Side-chain replacements in a minibinder directed at single-stranded DNA-binding protein

A phenylalanine at the very end of the target chain was the most distinctive residue of the site on single-stranded DNA-binding protein. It closed an acidic, proline-containing tail that, together with a surface of strands and loops, met two helices of a 63-residue minibinder. All structures and outcomes were computed rather than measured, with changes in binding judged by how a structure prediction model scored each variant's interface.

Target sequence: MAGETVITVVGNLTADPELRFTPSGAPVANFTIASTPRTFDRQSGEWKDGEALFMRCSIWRQAAESVADSLTKGTRVVATGRLKQRSFETKEGEKRTVVEMDVDEIGPSLRYATAKVTKASRGSGGGGGGYGGGGGQSEDPWGSAPAAGGGGGFSDEPPF

Starting binder sequence: SPREKKMKQFRDYMAWLVEYFLKDYGGKASKKEIERFIKLLANNAKGMLAHNADMIEEEEAEQ

In silico complex, binder last:
């Protein structure tokens, strides 16, 4: 067994996902999830916001394209994947440790939002992106959102 | 440049936090809600700036 650490992170995208393709043509999307947990503070007897976690994420293959087509800055997501650690050396010769997640599954959180799901097509096509490719647009996927909308991207999800 | 890109992302994310608060809590936010939001802003700014600094340093080391 590889001994990988599986984690679940819930939070908001800090920017739109960045979709790239390797020289061999494999898609990858990169993004960061900001997560602010609430923790019980025994001294005060109250729940308080903890320090924000910024988790660097990558997702591969067709899911990468679906992420890039579906999720934007501010979208609240639930992601599960495998935690990985690596190091690099700064220009000054110092070693630094980077922790990131290879994402296995991701979806928008429905705690504060609704979603319409479009089945992704095999190969190319409009599926996923812009909610094209076979319905789900008849209900206007964000019908009342413009009137009550929050900031950033297409989402009104709260940052906490 | 990597620095410019990260500064834009920071600005845009912080603006998103502020706009969310203004639209959903506007003039009806309690003093307690305002205080929580201020702490949320500080917490996220501190974390994101640290995160971005690490990313910039890594990117510069690769060049």
């Amino acid at each position: 067994m590889a001994g990988e650490t599986v984690i679940t992170v819930v939070g908001n995208l800090t920017a739109d996902p960045e979709l790239r393709f390797t020289p061999s043509g494999a898609p990858v999307a990169n993004f960061t999830i900001a997560s602010t947990p609430r923790t019980f503070d025994r001294q005060s007897g109250e729940w308080k916001d903890g320090e924000a976690l910024f988790m660097r994420c990558s997702i591969w293959r067709q899911a990468a394209e679906s992420v890039a087509d579906s999720l934007t800055k501010g979208t609240r997501v639930v992601a599960t994947g495998r935690l990985k650690q690596r190091s690099f050396e700064t220009k000054e010769g110092e070693k630094r440790t980077v922790v990131e997640m290879d994402v296995d599954e991701i979806g928008p959180s429905l705690r504060y939002a609704t979603a319409k799901v479009t089945k992704a097509s095999r190969g190319s096509g409009g599926g996923g992106g812009g909610y094209g490719g076979g319905g789900g647009q008849s209900e206007d996927p964000w019908g009342s959102a413009p009137a009550a909308g929050g900031g950033g991207g297409f989402s009104d999800e709260p940052p906490f | 440049s990597p620095r410019e890109k990260k500064m834009k992302q920071f600005r845009d994310y912080m603006a998103w936090l502020v706009e969310y608060f203004l639209k959903d809590y506007g003039g009806k936010a309690s003093k307690k809600e305002i205080e929580r939001f201020i702490k949320l802003l500080a917490n996220n700014a501190k974390g994101m700036l640290a995160h971005n600094a690490d990313m910039i340093e890594e990117e510069e080391a690769e060049q």

Each trial made one or more replacements in the template, meaning the best binder so far, and was compared with it.

In the first trial, M48Y in the second helix scored level with the starting design and was not kept. Methionine had rested against target T14 and F54. Tyrosine preserved both contacts and added a hydrogen bond to the T14 backbone, so the position had room for a ring, although the extra bond brought no evident benefit.

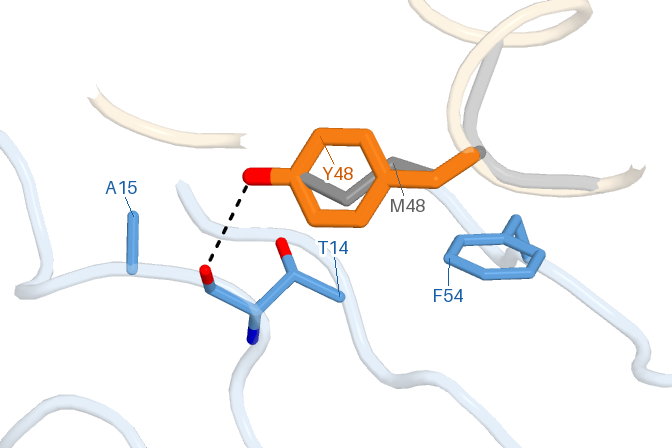
M48Y beside target T14, A15 and F54, with the old side chain in gray, the new one in orange and target residues in blue. Only one of the repeated predictions is pictured each time, with dashes for its possible hydrogen bonds; only those that persist from model to model count as bonds in the text.

L40Y, also in the second helix, ranked higher and became the template. Leucine had touched target T36, P159 and F160, whereas tyrosine in this model retained only T36. Elsewhere, binder N44 gained a hydrogen bond to T36, and binder W16 exchanged target N12 for K73. The larger side chain may therefore have helped by adjusting how the helices sat on the target.

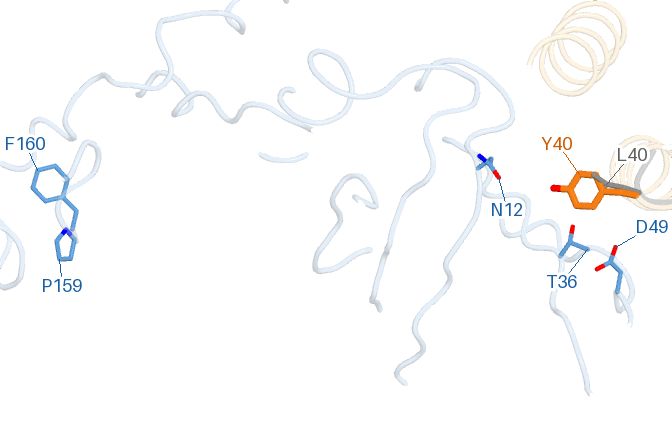
L40Y with target N12, T36, D49, P159 and F160.

K5H, early in the first helix, was predicted to be tolerated but was not adopted. A salt bridge with target E18 became a hydrogen bond to the same residue, suggesting that either polar partner could serve this carboxylate.

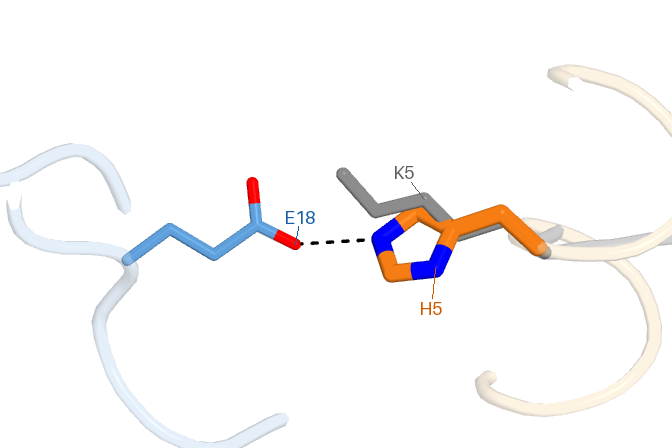
K5H beside target E18.

The combination of R36N, Y40L, G47V and E58F scored far below the template. The variant could not be placed reliably on the target, so its contacts were unknown. It reversed the earlier tyrosine replacement, enlarged a glycine lying near target F54, and removed the glutamate that had paired with target R56 and R86. Any of these might have outweighed the removal of a positive charge near target R38.

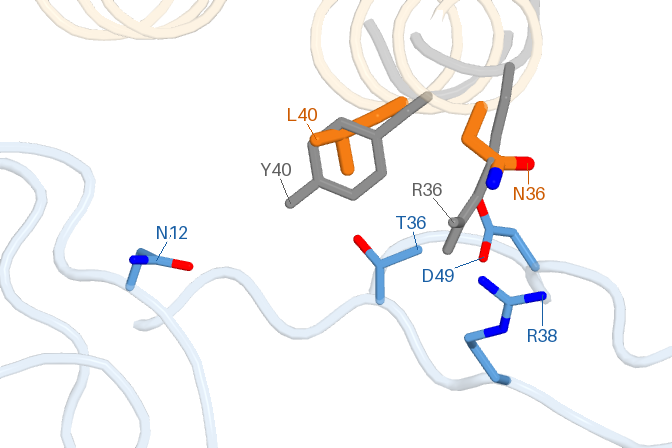
Y40L and R36N, laid onto the template's pose, with target N12, T36, R38 and D49.

Q63R left the ranking essentially unchanged and was set aside. The binder's terminal glutamine had only grazed target K91, and arginine found no lasting partner, as might be expected at a loose chain end.

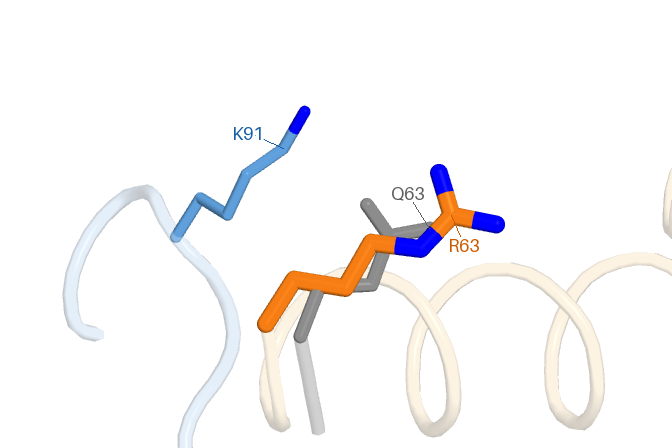
Q63R near target K91.

Together, N44Q, G47Y, H51P and E58M were predicted to be severely damaging, and the model gave no dependable arrangement of the complex. In the template, binder N44 had hydrogen-bonded to target T36, while binder H51 had bonded to T32 and leaned on F54. Proline could have disrupted the second helix, tyrosine could have crowded target F54, and methionine could not preserve the salt bridges at position 58. The trial did not separate these possibilities.

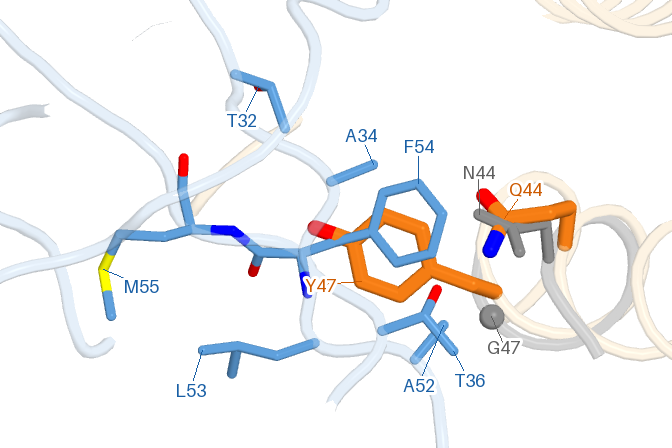
N44Q and G47Y, laid onto the template's pose, with target T32, A34, T36, A52 and F54.

D54T was superior by the score and was carried forward. Aspartate at this second-helix position had scarcely reached target F88, whereas threonine settled against it, plausibly because a neutral side chain with a methyl group suited the aromatic ring better than a carboxylate. Binder W16 and L17 also gained contact with target P159. In this new template, binder Y40 touched target T36, P159 and F160 and hydrogen-bonded to the P159 backbone.

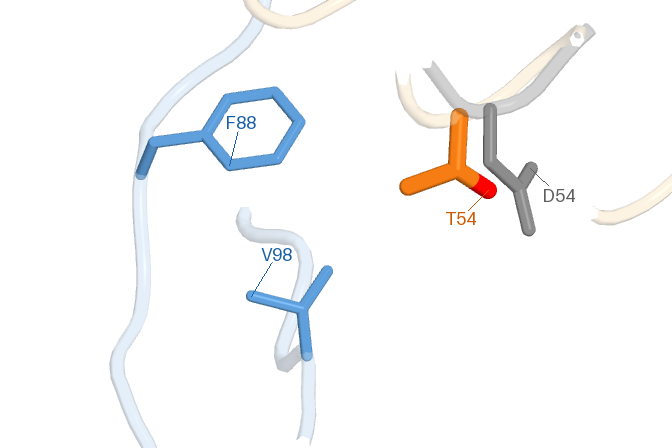
D54T with target F88 and V98.

A variant carrying F37I, Y40A, T54I and A61D ranked much lower. Position 37 lost target F160, and alanine at position 40 kept only F160 from the tyrosine's contacts. Isoleucine still met target F88, while aspartate at position 61 gave up target T90. Loss of aromatic packing around the tail was a plausible cause, although no single replacement could be blamed.

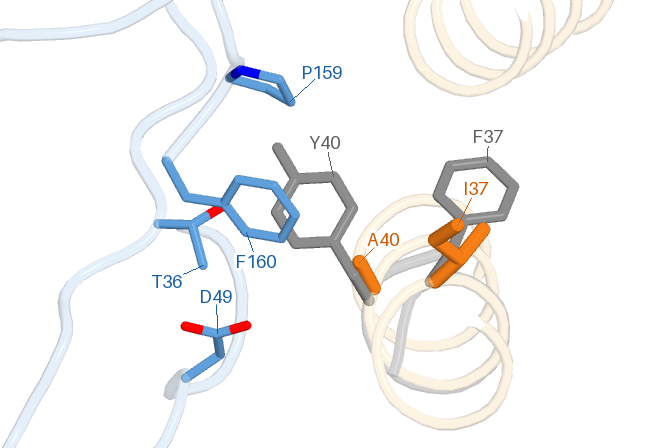
Y40A and F37I with target T36, D49, P159 and F160.

Y20E in the first helix scored about the same as the template and was not retained. Tyrosine had lain against target P158 and P159 and bonded to the D156 backbone, while glutamate held no steady contact. Other tail contacts also disappeared, but binder Y13 and W16 both reached target N12. Those gains may have compensated, or this particular hold on the tail may have mattered little.

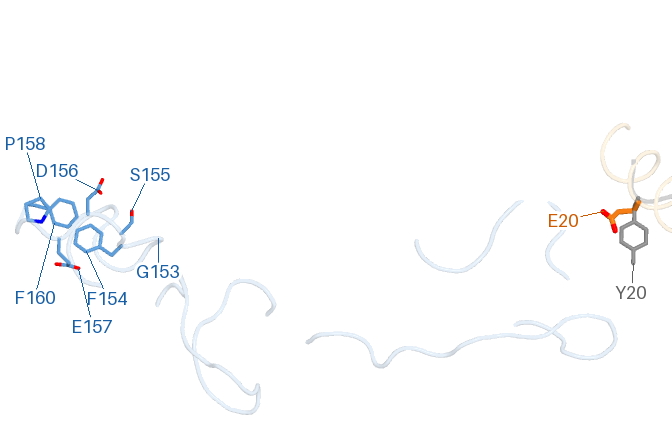
Y20E beside target tail residues including F154, D156, P158 and F160.

D12N, L17G, Y40F and E60D were jointly inferior by the score. Glycine lost the contact with target P159 and may have made the first helix less stable. Phenylalanine kept target T36 and F160 but lacked the hydroxyl to bond with the P159 backbone. Position 12 remained marginal, and the new aspartate added a hydrogen bond from its backbone to target K91. The losses thus clustered at the tail, without identifying one responsible replacement.

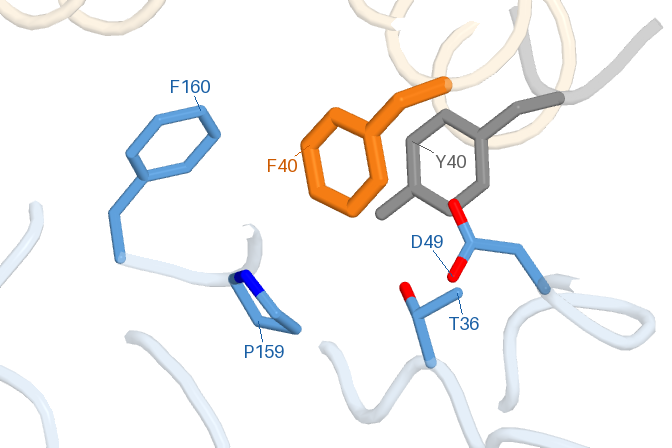
Y40F with target T36, D49, P159 and F160.

With Q9Y, L17S, F37M and N44F, the design scored well below the template. Tyrosine preserved the contacts of position 9 with target A15 and E18, but serine lost P159 and methionine lost F160. Phenylalanine at position 44 traded the hydrogen bond to target T36 for nonpolar contact across A34, A52 and F54. The added packing apparently could not offset the combined losses.

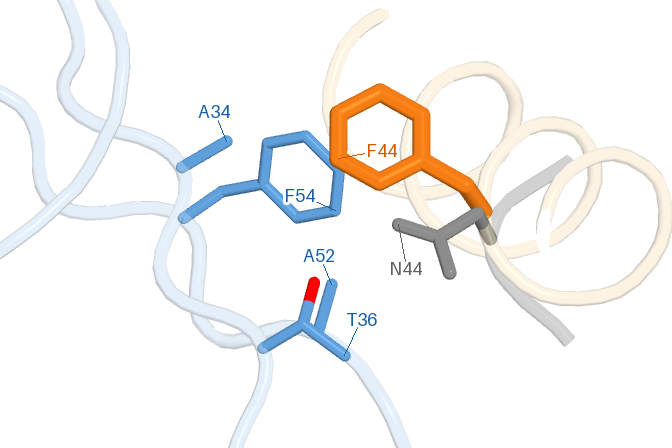
N44F among target A34, T36, A52 and F54.

The set Y13L, W16I, K23M and E58M ranked far lower than the template. Leucine kept target T14 but exchanged A34 for F54, and isoleucine kept target K73 and G74 without reaching P159. Methionine at position 58 lay against target R56 and F88 with no salt bridges, while position 23 stayed off the interface. Shrinking two aromatic side chains on the first helix may have left the surface less well filled, but their effects were not isolated here.

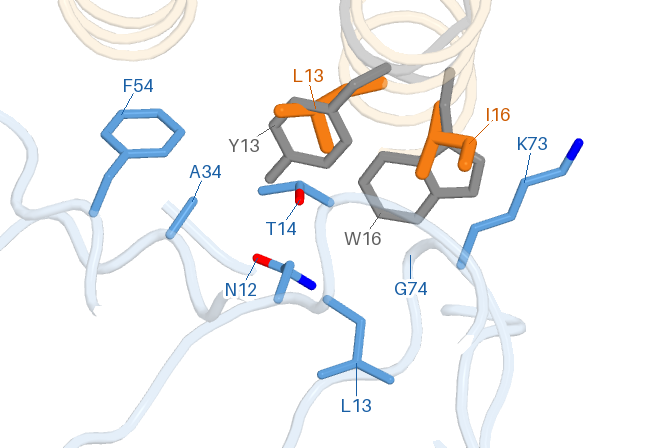
W16I and Y13L with target T14, A34, F54, K73 and G74.

Q9K, D24G, M48Y and A61E were predicted to be highly damaging in combination. The new lysine formed a salt bridge with target E18, but binder K5 lost its own, and position 9 no longer touched target A15. Position 61 left target T90, and binder W16 and L17 left P159. Since M48Y had been tolerated alone with the same contacts, likelier explanations included competition for E18, a helix loosened by glycine, or the added charge at position 61.

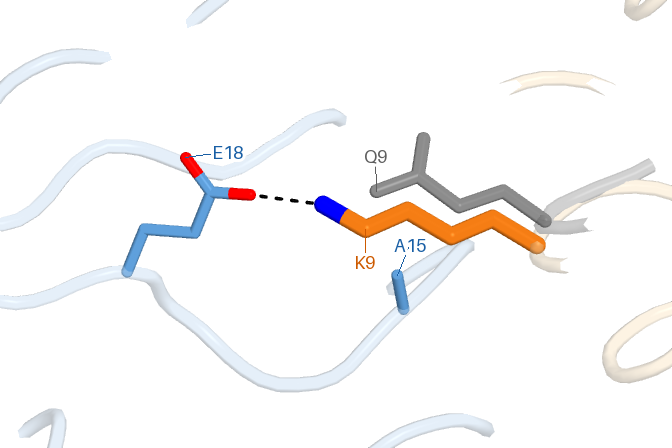
Q9K with target A15 and E18.

On its own, E58I ranked alongside the template, which was left unchanged. Isoleucine surrendered the salt bridges to target R56 and R86, kept F88 and added V98, while binder E62 took up the pairing with R86. Nonpolar contact and a substitute salt bridge appeared to balance what was lost.

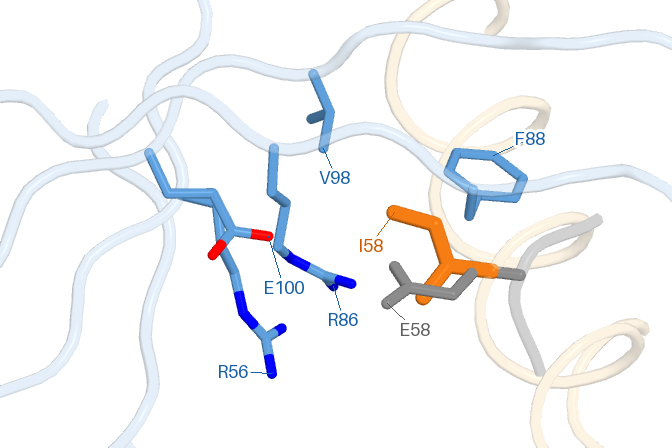
E58I among target R56, R86, F88, V98 and E100.

Combining Y20E, D24L, Y25T and E58I gave a design that scored above the template and replaced it. Leucine at position 24 met target F154 and P159, where aspartate had only brushed the like-charged D156. Threonine at position 25 released target F160, which now lay against binder W16, L17 and E20, and isoleucine again touched target F88 and V98. Because Y20E and E58I had each been neutral alone, the gain may have come from D24L, Y25T or their interplay with the others, perhaps through a better nonpolar seat for the tail.

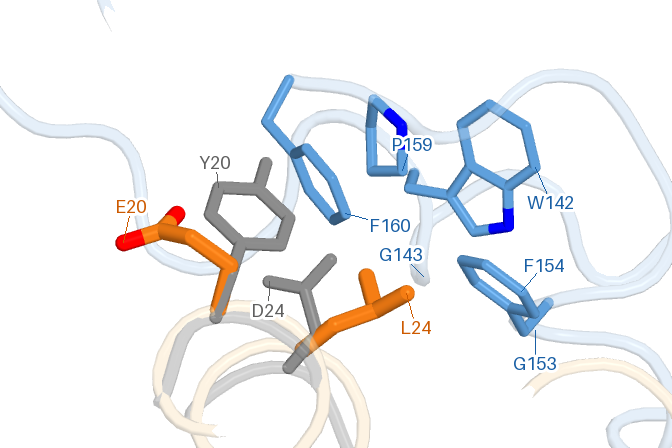
Y20E and D24L, with the old binder laid onto the new pose, near target F154, P159 and F160.

The single replacement Y13Q was far inferior by the score and was discarded. Tyrosine on the first helix had spanned target T14 and A34, whereas glutamine reached only T14. Binder W16 also lost target K73, and binder F21 and E33 lost contacts with target F154 and the G153 backbone, respectively. The ring probably helped to seat the helix in a way that a flexible polar side chain could not.

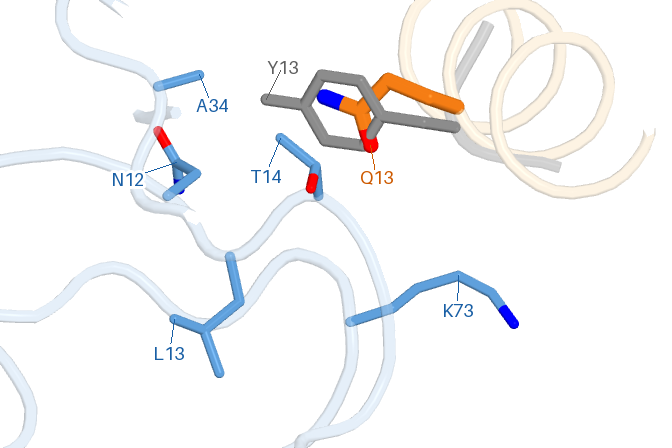
Y13Q with target N12, L13, T14, A34 and K73.

The best design overall carried Y20E, D24L, Y25T, L40Y, D54T and E58I. It ranked far higher than the starting design, and its interface was predicted with confidence.

Final binder sequence: SPREKKMKQFRDYMAWLVEEFLKLTGGKASKKEIERFIKYLANNAKGMLAHNATMIEIEEAEQ

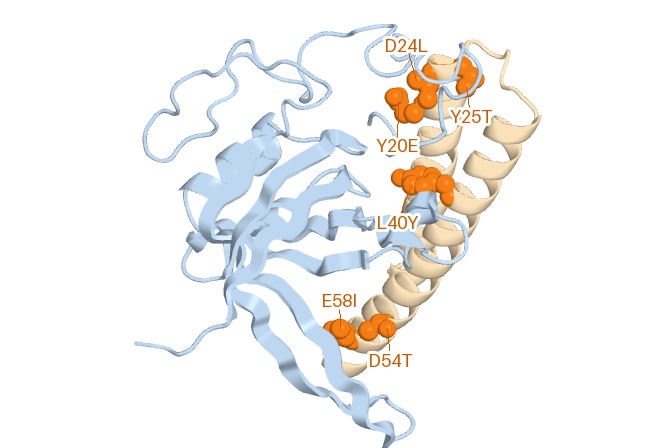
The whole final complex, with the target in pale blue, the binder in pale orange and side chains that differ from the start as orange spheres.

Taken together, the predictions favored tyrosine at binder position 13, over target T14 and A34, tyrosine at position 40, between target T36 and the tail, and threonine rather than aspartate at position 54, against target F88. Each preference rested on a single replacement. Less direct evidence from combined replacements favored aromatic or aliphatic side chains at binder positions 16, 17, 24 and 37, around target F154, P159 and F160. The best design also kept hydrogen bonds from binder Q9, N43, N44 and H51 to target E18, the G50 and A52 backbone, T36 and T32, respectively, though none was tested alone.

Binder positions 5, 20, 48, 58 and 63 each accepted a different chemistry with little predicted change, so an extra hydrogen bond or salt bridge was not in itself an advantage. The clearest thing to avoid was exchanging the ring at position 13 for a flexible polar side chain. With less certainty, the predictions also disfavored shrinking the nonpolar side chains at positions 16, 17, 37 and 40, adding bulk at position 47 beside target F54, and introducing glycine or proline into the helices.